Tuning a nanobody against a PKD domain-containing protein

The starting design is a 123-residue nanobody that sits across several strands of a PKD domain-containing protein.

Target sequence: MIGASKTQSVNSGLVTPIYTVSISPGFIEVFSDNGSSTSPFANSSVNNGVGPYEYLWTITGSDISIVTSTDSRTRFSASGFNSIYSEVATLTVTDKGNGDAQTSKNITVSFDFESGA

Starting nanobody: QVKLEESGGGSVQAGGSLRLSCAASGHTYRTYTMGWFRQVPGKEREGVARISLGRGVTWYADSVRDRFTISQDNAKNTVYLQMNSLKLEDTAIYYCTLKWLVSPGSSEVERVWGQGTQVTVSS

Computed backbone of the complex, before any changes:
């Protein structure tokens, strides 16, 4: 019934706030010539957490790869030919200092591969 | 079916400006890109500028960066190419294009081309 929430404090009267996660930029769109391409970084920011944190990036499809899936930031990579890949990346942050509470955030990641027709 | 209506081409002296327009009709696609290619007879068509749906992410060929600006009217499915500081080498047929995903979750795209509009830059 009740999940693994750890919002109640013990002994101190302090309540650990539910932390928030943001990702910058709020989306990634890459225009590329045909072939291989790598995106700019998606950076995370955590507010009102305890730490330390664990990070996990996942993505909905198989056409876009996550370069550093357990880091606080990652690039994405893809290879294509006259195609558009558009997938949803999700960052899940685990707050190890707050009973492994988890918060997730997602962004759209797109690669647009273009030939010079 | 999707149609593109281009306008704004013509002749201009070097250093001058022109503005191209391309209106797209007949689509409600979730992910699409509009842009401009150009072609000099006897040469391959080359990309000039591209812009993504709604978010306004742009791309420019190195040869036109800082002289051309692509923009989109989000409400009209229309893109504009503002061409400033025109040079003789900008003379070409300019083609508007629209590219979109066939269906959600697909990487397969479809594309249409405009009829082309001549831009001529003279000294």
């Amino acid at each position: 019934m009740i999940g693994a929430s750890k919002t109640q404090s013990v002994n101190s009267g302090l309540v650990t706030p539910i932390y928030t996660v943001s990702i910058s930029p709020g989306f990634i769109e890459v225009f590329s010539d045909n072939g291989s391409s790598t995106s700019p970084f998606a950076n995370s920011s955590v507010n009102n957490g305890v730490g330390p944190y664990e990070y996990l990036w996942t993505i909905t499809g198989s056409d876009i790869s996550i370069v550093t899936s357990t880091d606080s930031r990652t690039r994405f990579s893809a290879s294509g030919f006259n195609s558009i890949y558009s997938e949803v990346a999700t960052l899940t942050v685990t707050d190890k200092g707050n009973g492994d509470a988890q918060t997730s955030k997602n962004i759209t990641v797109s690669f647009d591969f273009e030939s010079g027709a | 079916q999707v149609k593109l209506e281009e306008s704004g081409g013509g002749s201009v002296q070097a250093g001058g400006s022109l503005r191209l327009s391309c209106a797209a009709s007949g689509h409600t696609y979730r992910t699409y890109t509009m842009g401009w290619f150009r072609q000099v007879p006897g040469k391959e068509r080359e990309g000039v500028a591209r812009i993504s749906l709604g978010r306004g992410v742009t791309w420019y060929a190195d040869s036109v960066r800082d002289r051309f600006t692509i923009s989109q009217d989000n409400a009209k499915n229309t893109v504009y190419l503002q061409m400033n500081s025109l040079k003789l080498e900008d003379t070409a047929i300019y083609y508007c294009t629209l590219k979109w995903l066939v269906s959600p979750g697909s990487s397969e795209v479809e594309r249409v081309w405009g009829q082309g509009t001549q831009v001529t830059v003279s000294s």

Numbering runs sequentially along each chain and follows no antibody scheme. The nanobody's CDR2 loop covers target F27, E29 and F31, while CDR3 lies along target S83, I84 and Y85. Binder R50, K99 and R111 form salt bridges with an acidic patch made of target D112 and E114. All structures and binding outcomes here are predicted, not measured.

Each mutant is built on the best design so far, called the parent sequence, and compared with it. Swaps always name binder residues.

1. V57N replaces a CDR2 valine that rests against target F27, E29 and F31. Computed binding is about level, so the parent sequence stays. The asparagine loses F27 but keeps the other contacts and hydrogen bonds to E29, which may be an even trade.

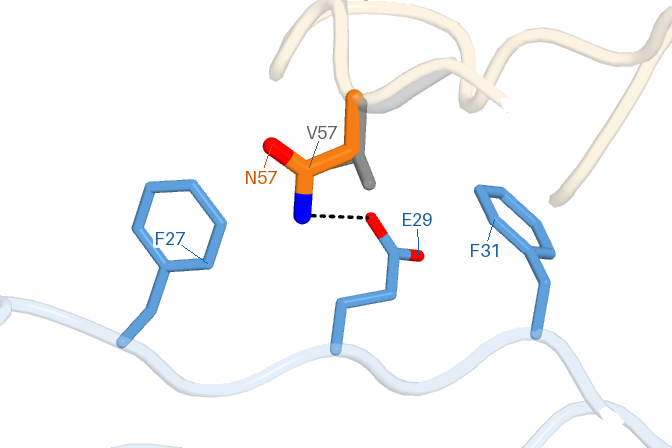
V57N beside target F27, E29 and F31, with the old side chain gray, the new one orange and target residues blue. The close-ups each come from a single predicted structure, whose polar contacts are dashed; the text goes by what most predictions agree on, which may be fewer bonds.

2. R50P changes the CDR2 arginine that touches target F31 and forms salt bridges with target D112 and E114. The calculation strongly disfavors it. No reliable pose emerges, plausibly because proline cannot span F31 and E114 and may also distort the backbone.

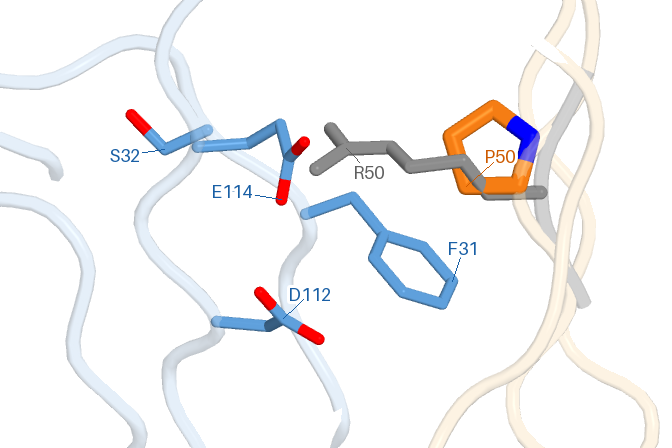
R50P overlaid on the parent's pose, with target F31, S32, D112 and E114.

3. R111D reverses the charge of a CDR3 residue paired with target E114. Computed binding drops sharply. The nanobody cannot be placed with confidence, and a likely cause is that an attraction to the acidic patch becomes a repulsion.

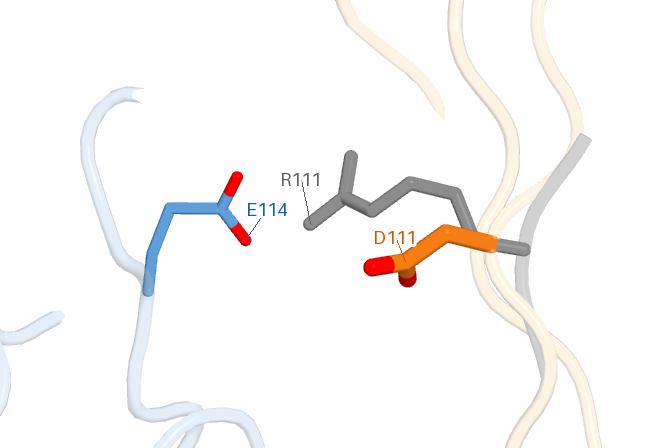
R111D overlaid on the parent's pose, with target E114.

4. R50I+S107R alters the arginine over target F31, D112 and E114, along with a CDR3 serine that touches target Y85 and bonds backbone to backbone with target I84. This mutant is disfavored. Its pose is uncertain, and although isoleucine's shorter reach may matter, either swap could be responsible.

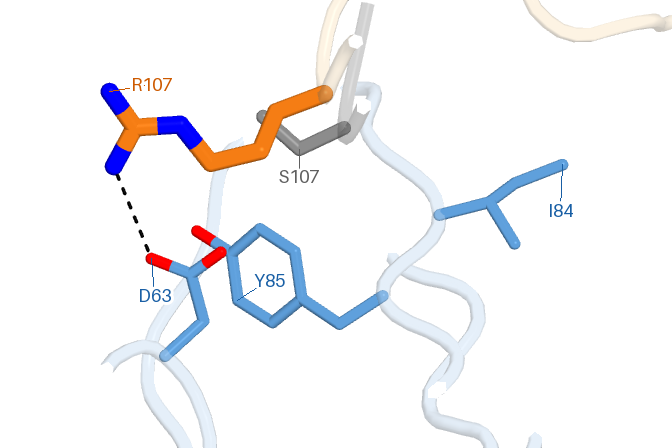
S107R with target D63, I84 and Y85.

5. T31V+R50M changes a CDR1 threonine with no lasting target contact and the same arginine beside target F31 and the acidic patch. Computed binding goes down steeply. There is no dependable pose to inspect. Methionine may be a poor substitute for arginine's contact with target E114, but its effect is not isolated.

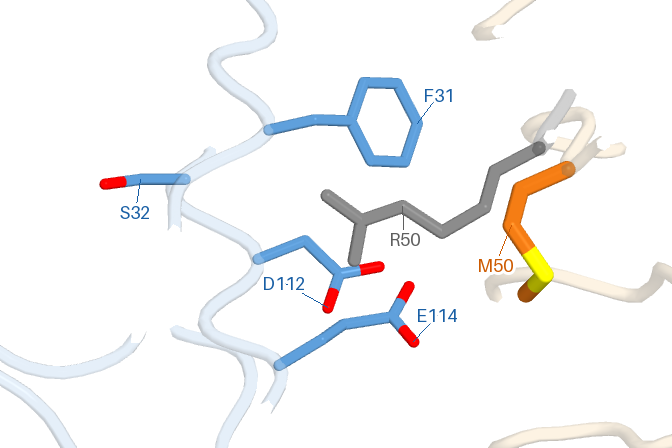
R50M with target F31, S32, D112 and E114.

6. R55N+S107G replaces a CDR2 arginine that lies on target F27 and pairs with target E29, plus the serine beside target I84 and Y85. The calculation favors the pair, which becomes the parent sequence. Binder N55 touches F27 and E29 and hydrogen bonds to the latter, while binder G107 gives up Y85 but keeps the backbone bond to I84. The old salt bridge appears dispensable, though the gain cannot be assigned to either swap.

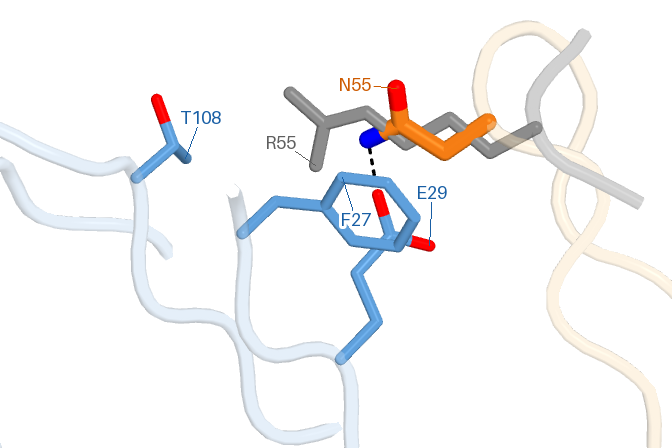
R55N with target F27, E29 and T108.

7. N55R+G107D revisits both sites, where asparagine contacts target F27 and E29 and glycine bonds to target I84. Computed binding goes down. The arginine regains its salt bridge to E29, but the aspartate, while touching target Y85, loses the backbone bond and sits near target D63. That lost bond and the neighboring negative charges may both contribute.

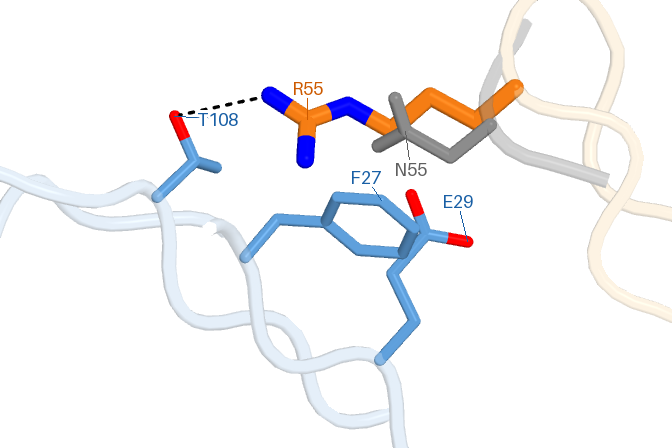
N55R with target F27, E29 and T108.

8. R50V shortens the arginine, which in this parent lies against target F31 and E114 without its earlier salt bridges. The swap is disfavored. Valine reaches only F31, binder T33 loses its hydrogen bond to target D112, and binder N55 no longer packs against target E29. This suggests that position 50 needs enough reach to meet E114 too.

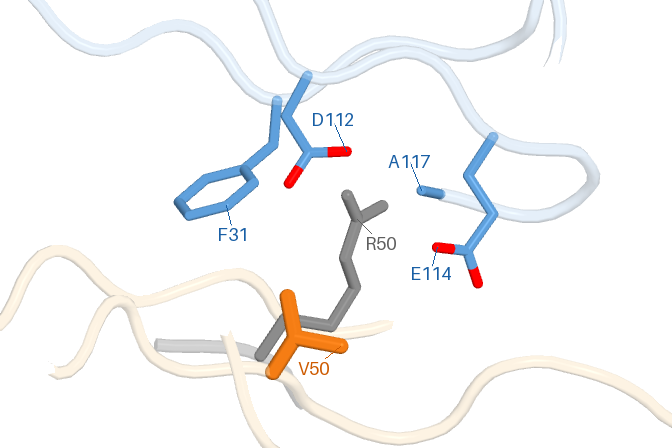
R50V with target F31, D112, E114 and A117.

9. R50Y+W59F changes two CDR2 residues that touch target F31, with the arginine also meeting target E114. Computed binding falls a long way. Both new rings keep those contacts, yet binder G107 loses its backbone bond to target I84. The local contacts do not explain so large a drop.

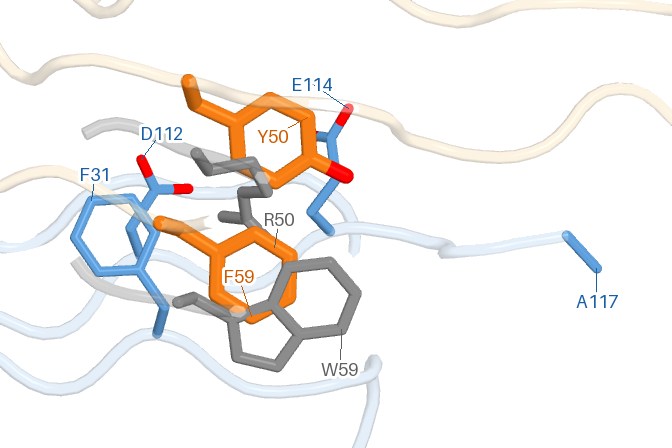
R50Y+W59F with target F31, D112, E114 and A117.

10. S52R+G54E+N55F+V57A remodels CDR2. In the parent, the serine and asparagine hydrogen bond to target E29, the asparagine and valine touch target F27 and E29, the valine also meets target F31, and the glycine has no stable partner. Computed binding goes up, and all four swaps carry forward. Binder R52 lies across E29 and F31 and bonds to target S110, binder F55 covers target F27, E29 and T108, and the backbones of binder F55 and A57 bond to E29. The wider coverage may outweigh having acidic binder E54 close to E29.

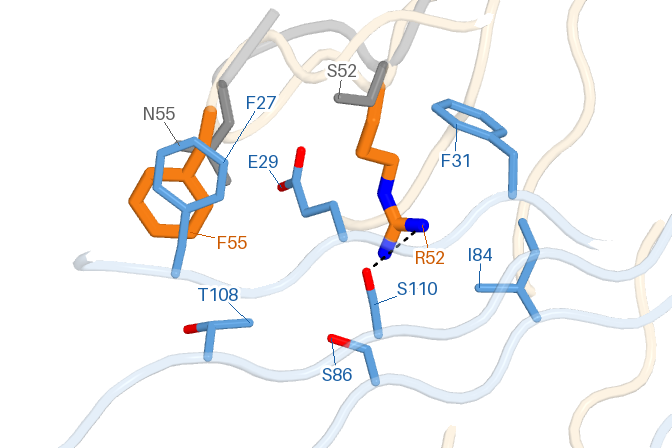
N55F and S52R with target F27, E29, F31, I84, S86, T108 and S110.

11. R52K+E54T exchanges the arginine on target E29, F31 and S110, and the glutamate near E29. The calculation disfavors this mutant. Threonine only grazes E29, lysine misses the S110 hydrogen bond, and binder K99 loses its bond to the backbone of target F113. Removing a likely repulsion apparently does not make up for those losses.

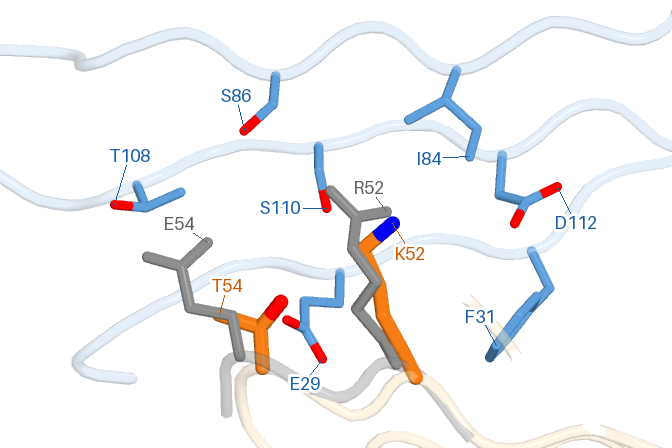
R52K+E54T with target E29, F31, I84, S86, T108, S110 and D112.

12. R52K+G105Y combines the same arginine swap with one at a CDR3 glycine that skims target D63. Computed binding declines. Tyrosine adds little contact, lysine retains only target E29, and the bond from binder K99 to target F113 disappears again. The shared pattern suggests that arginine's broad, hydrogen-bonding tip matters beyond its charge, although R52K is never tested alone.

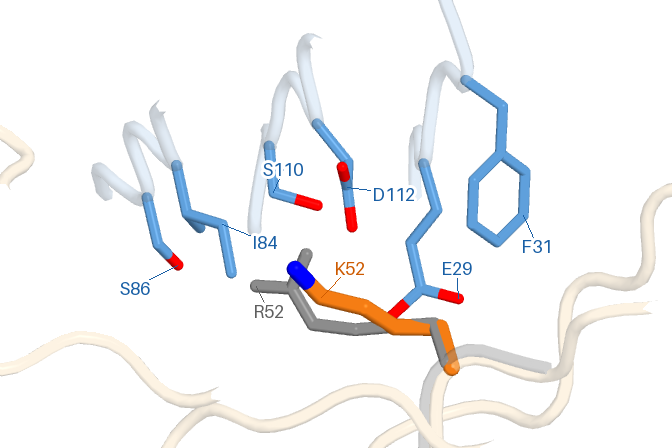
R52K with target E29, F31, I84, S86, S110 and D112.

13. T31N+F55R replaces a threonine that now brushes target I84 and S86, and the phenylalanine on target F27, E29 and T108. The pair is disfavored. Binder N31 gains a hydrogen bond to S86, but binder R55 misses T108, binder positions 55 and 57 lose their backbone bonds to E29, and binder T33 leaves target F31. The aromatic ring may help seat the whole loop.

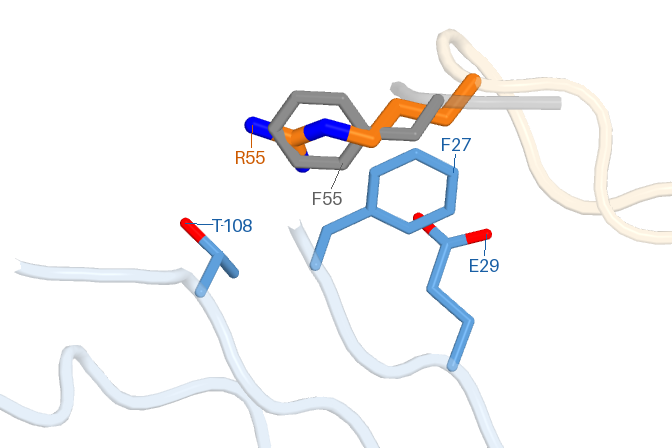
F55R with target F27, E29 and T108.

14. K99H+P104Y changes two CDR3 residues. The lysine touches target I84, pairs with target D112 and E114 and bonds to the backbone of target F113, while the proline hardly meets target D63. Computed binding goes down sharply. Histidine keeps I84 and hydrogen bonds to D112, but the salt bridges and F113 bond vanish, and tyrosine only brushes target D63 and S86. A shorter, mostly neutral side chain at 99 probably suits the acidic patch poorly.

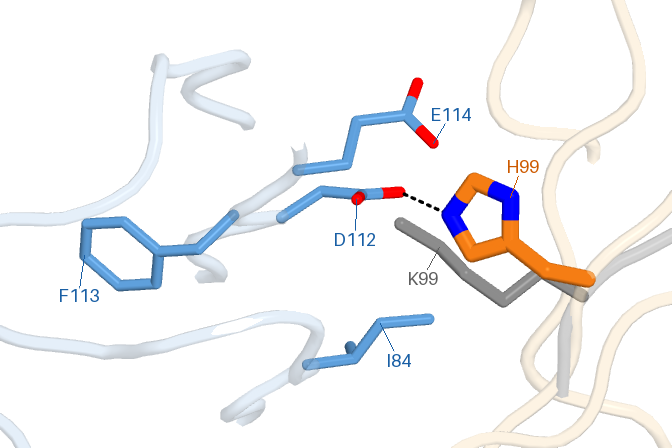
K99H with target I84, D112, F113 and E114.

15. F55T+R111W swaps the ring over target F27, E29 and T108 and the arginine paired with target E114. The calculation strongly disfavors the result. No trustworthy pose is found, perhaps because packing and charge pairing are removed at separate parts of the interface.

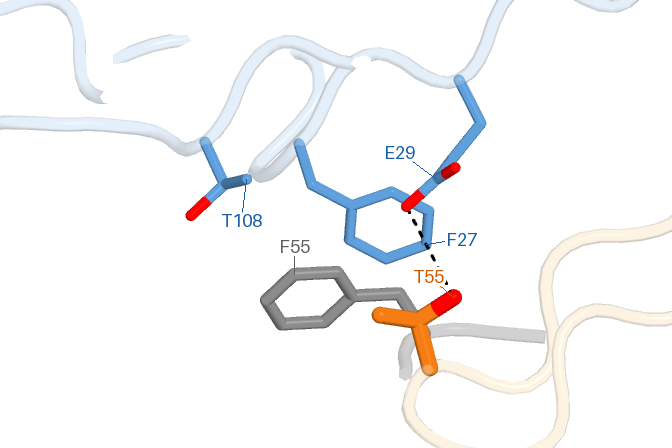
F55T with target F27, E29 and T108.

16. Y32A trims a CDR1 tyrosine that makes no consistent target contact. Computed binding rises, making this the parent sequence. Alanine scarcely reaches target I84, but binder R50 gains a salt bridge to target D33, binder R52 gains one to target E29, and binder V109 meets target N82. The benefit looks indirect, as though removing bulk lets the neighboring loops settle.

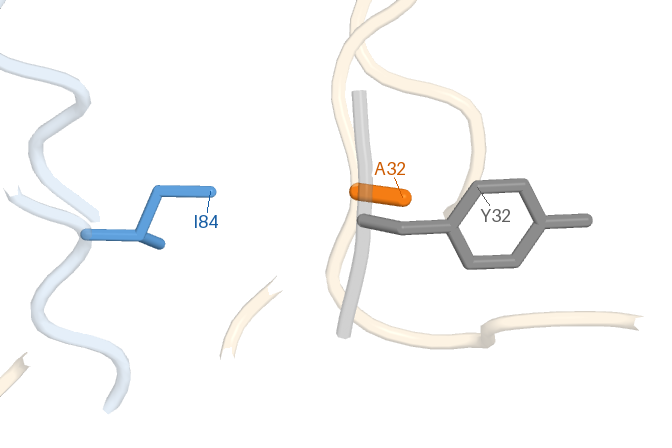
Y32A with target I84.

17. R50Y+L101T replaces the arginine, now touching target F31 and paired with target D33 and E114, and a CDR3 leucine on target I84. The calculation favors this mutant, and both swaps are kept. Tyrosine spans F31 and E114 without salt bridges, and threonine stays on I84. Binder T31 now packs against I84 and binder W59 reaches target A117, while binder V109 leaves target N82. Reach may therefore count for more than charge at 50. Mutant 9 also carries R50Y, so the retained tryptophan or the other sequence differences probably matter.

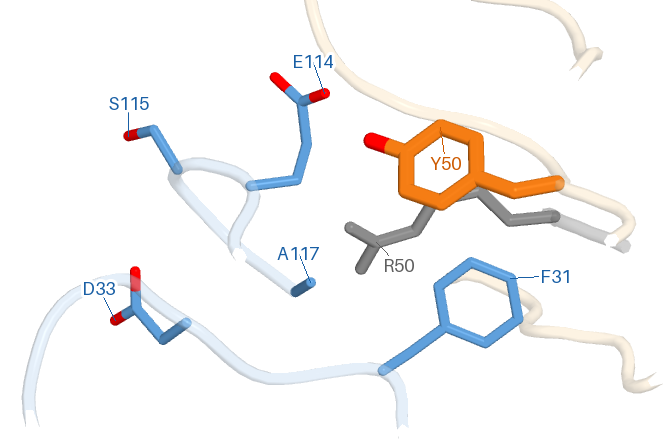
R50Y with target F31, D33, E114, S115 and A117.

18. Y50L+R52L+F55Q+G56N changes three side chains that together contact target F27, E29, F31, T108, S110 and E114, plus a glycine whose backbone bonds to E29. Computed binding plunges. The pose is unresolved, so no single swap can be blamed, but losing both rings and the arginine likely strips away much of CDR2's contact.

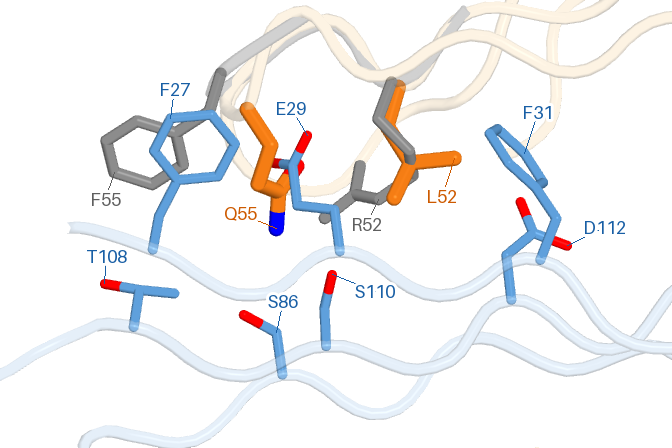
R52L and F55Q overlaid on the parent's pose, with target F27, E29, F31, S86, T108, S110 and D112.

The best design is mutant 17, which carries Y32A+R50Y+S52R+G54E+R55F+V57A+L101T+S107G relative to the start. Its computed binding is far better than the starting design's, and its interface is predicted with confidence.

Final nanobody: QVKLEESGGGSVQAGGSLRLSCAASGHTYRTATMGWFRQVPGKEREGVAYIRLEFGATWYADSVRDRFTISQDNAKNTVYLQMNSLKLEDTAIYYCTLKWTVSPGSGEVERVWGQGTQVTVSS

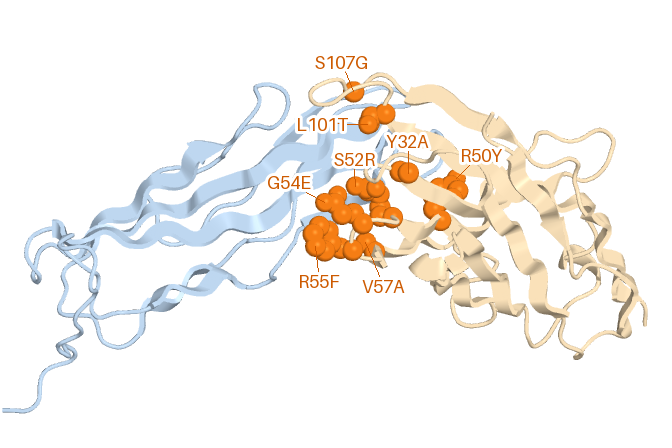
The final complex, with the target pale blue, the binder pale orange and side chains that differ from the start as orange spheres.

For this target, the predictions favor long, positive side chains at binder 99 and 111, facing the acidic patch of target D112 and E114. Around target F27, E29 and F31, they favor a CDR2 with arginine at 52, phenylalanine at 55, tryptophan at 59 and backbone hydrogen bonds from 55 through 57, supported by binder T33. Binder 50 does best spanning target F31 and E114, as arginine or, in a suitable background, tyrosine. Target I84 gathers contacts from binder T31, K99, T101 and V109 and a backbone bond from binder G107, while a small residue at binder 32 appears to help indirectly.

The predictions argue against proline or aliphatic residues at binder 50, lysine at 52, aspartate at 107, and loss of positive charge at 99 or 111. Many of these preferences come from combined swaps, so they are most dependable in the sequence context where they appear.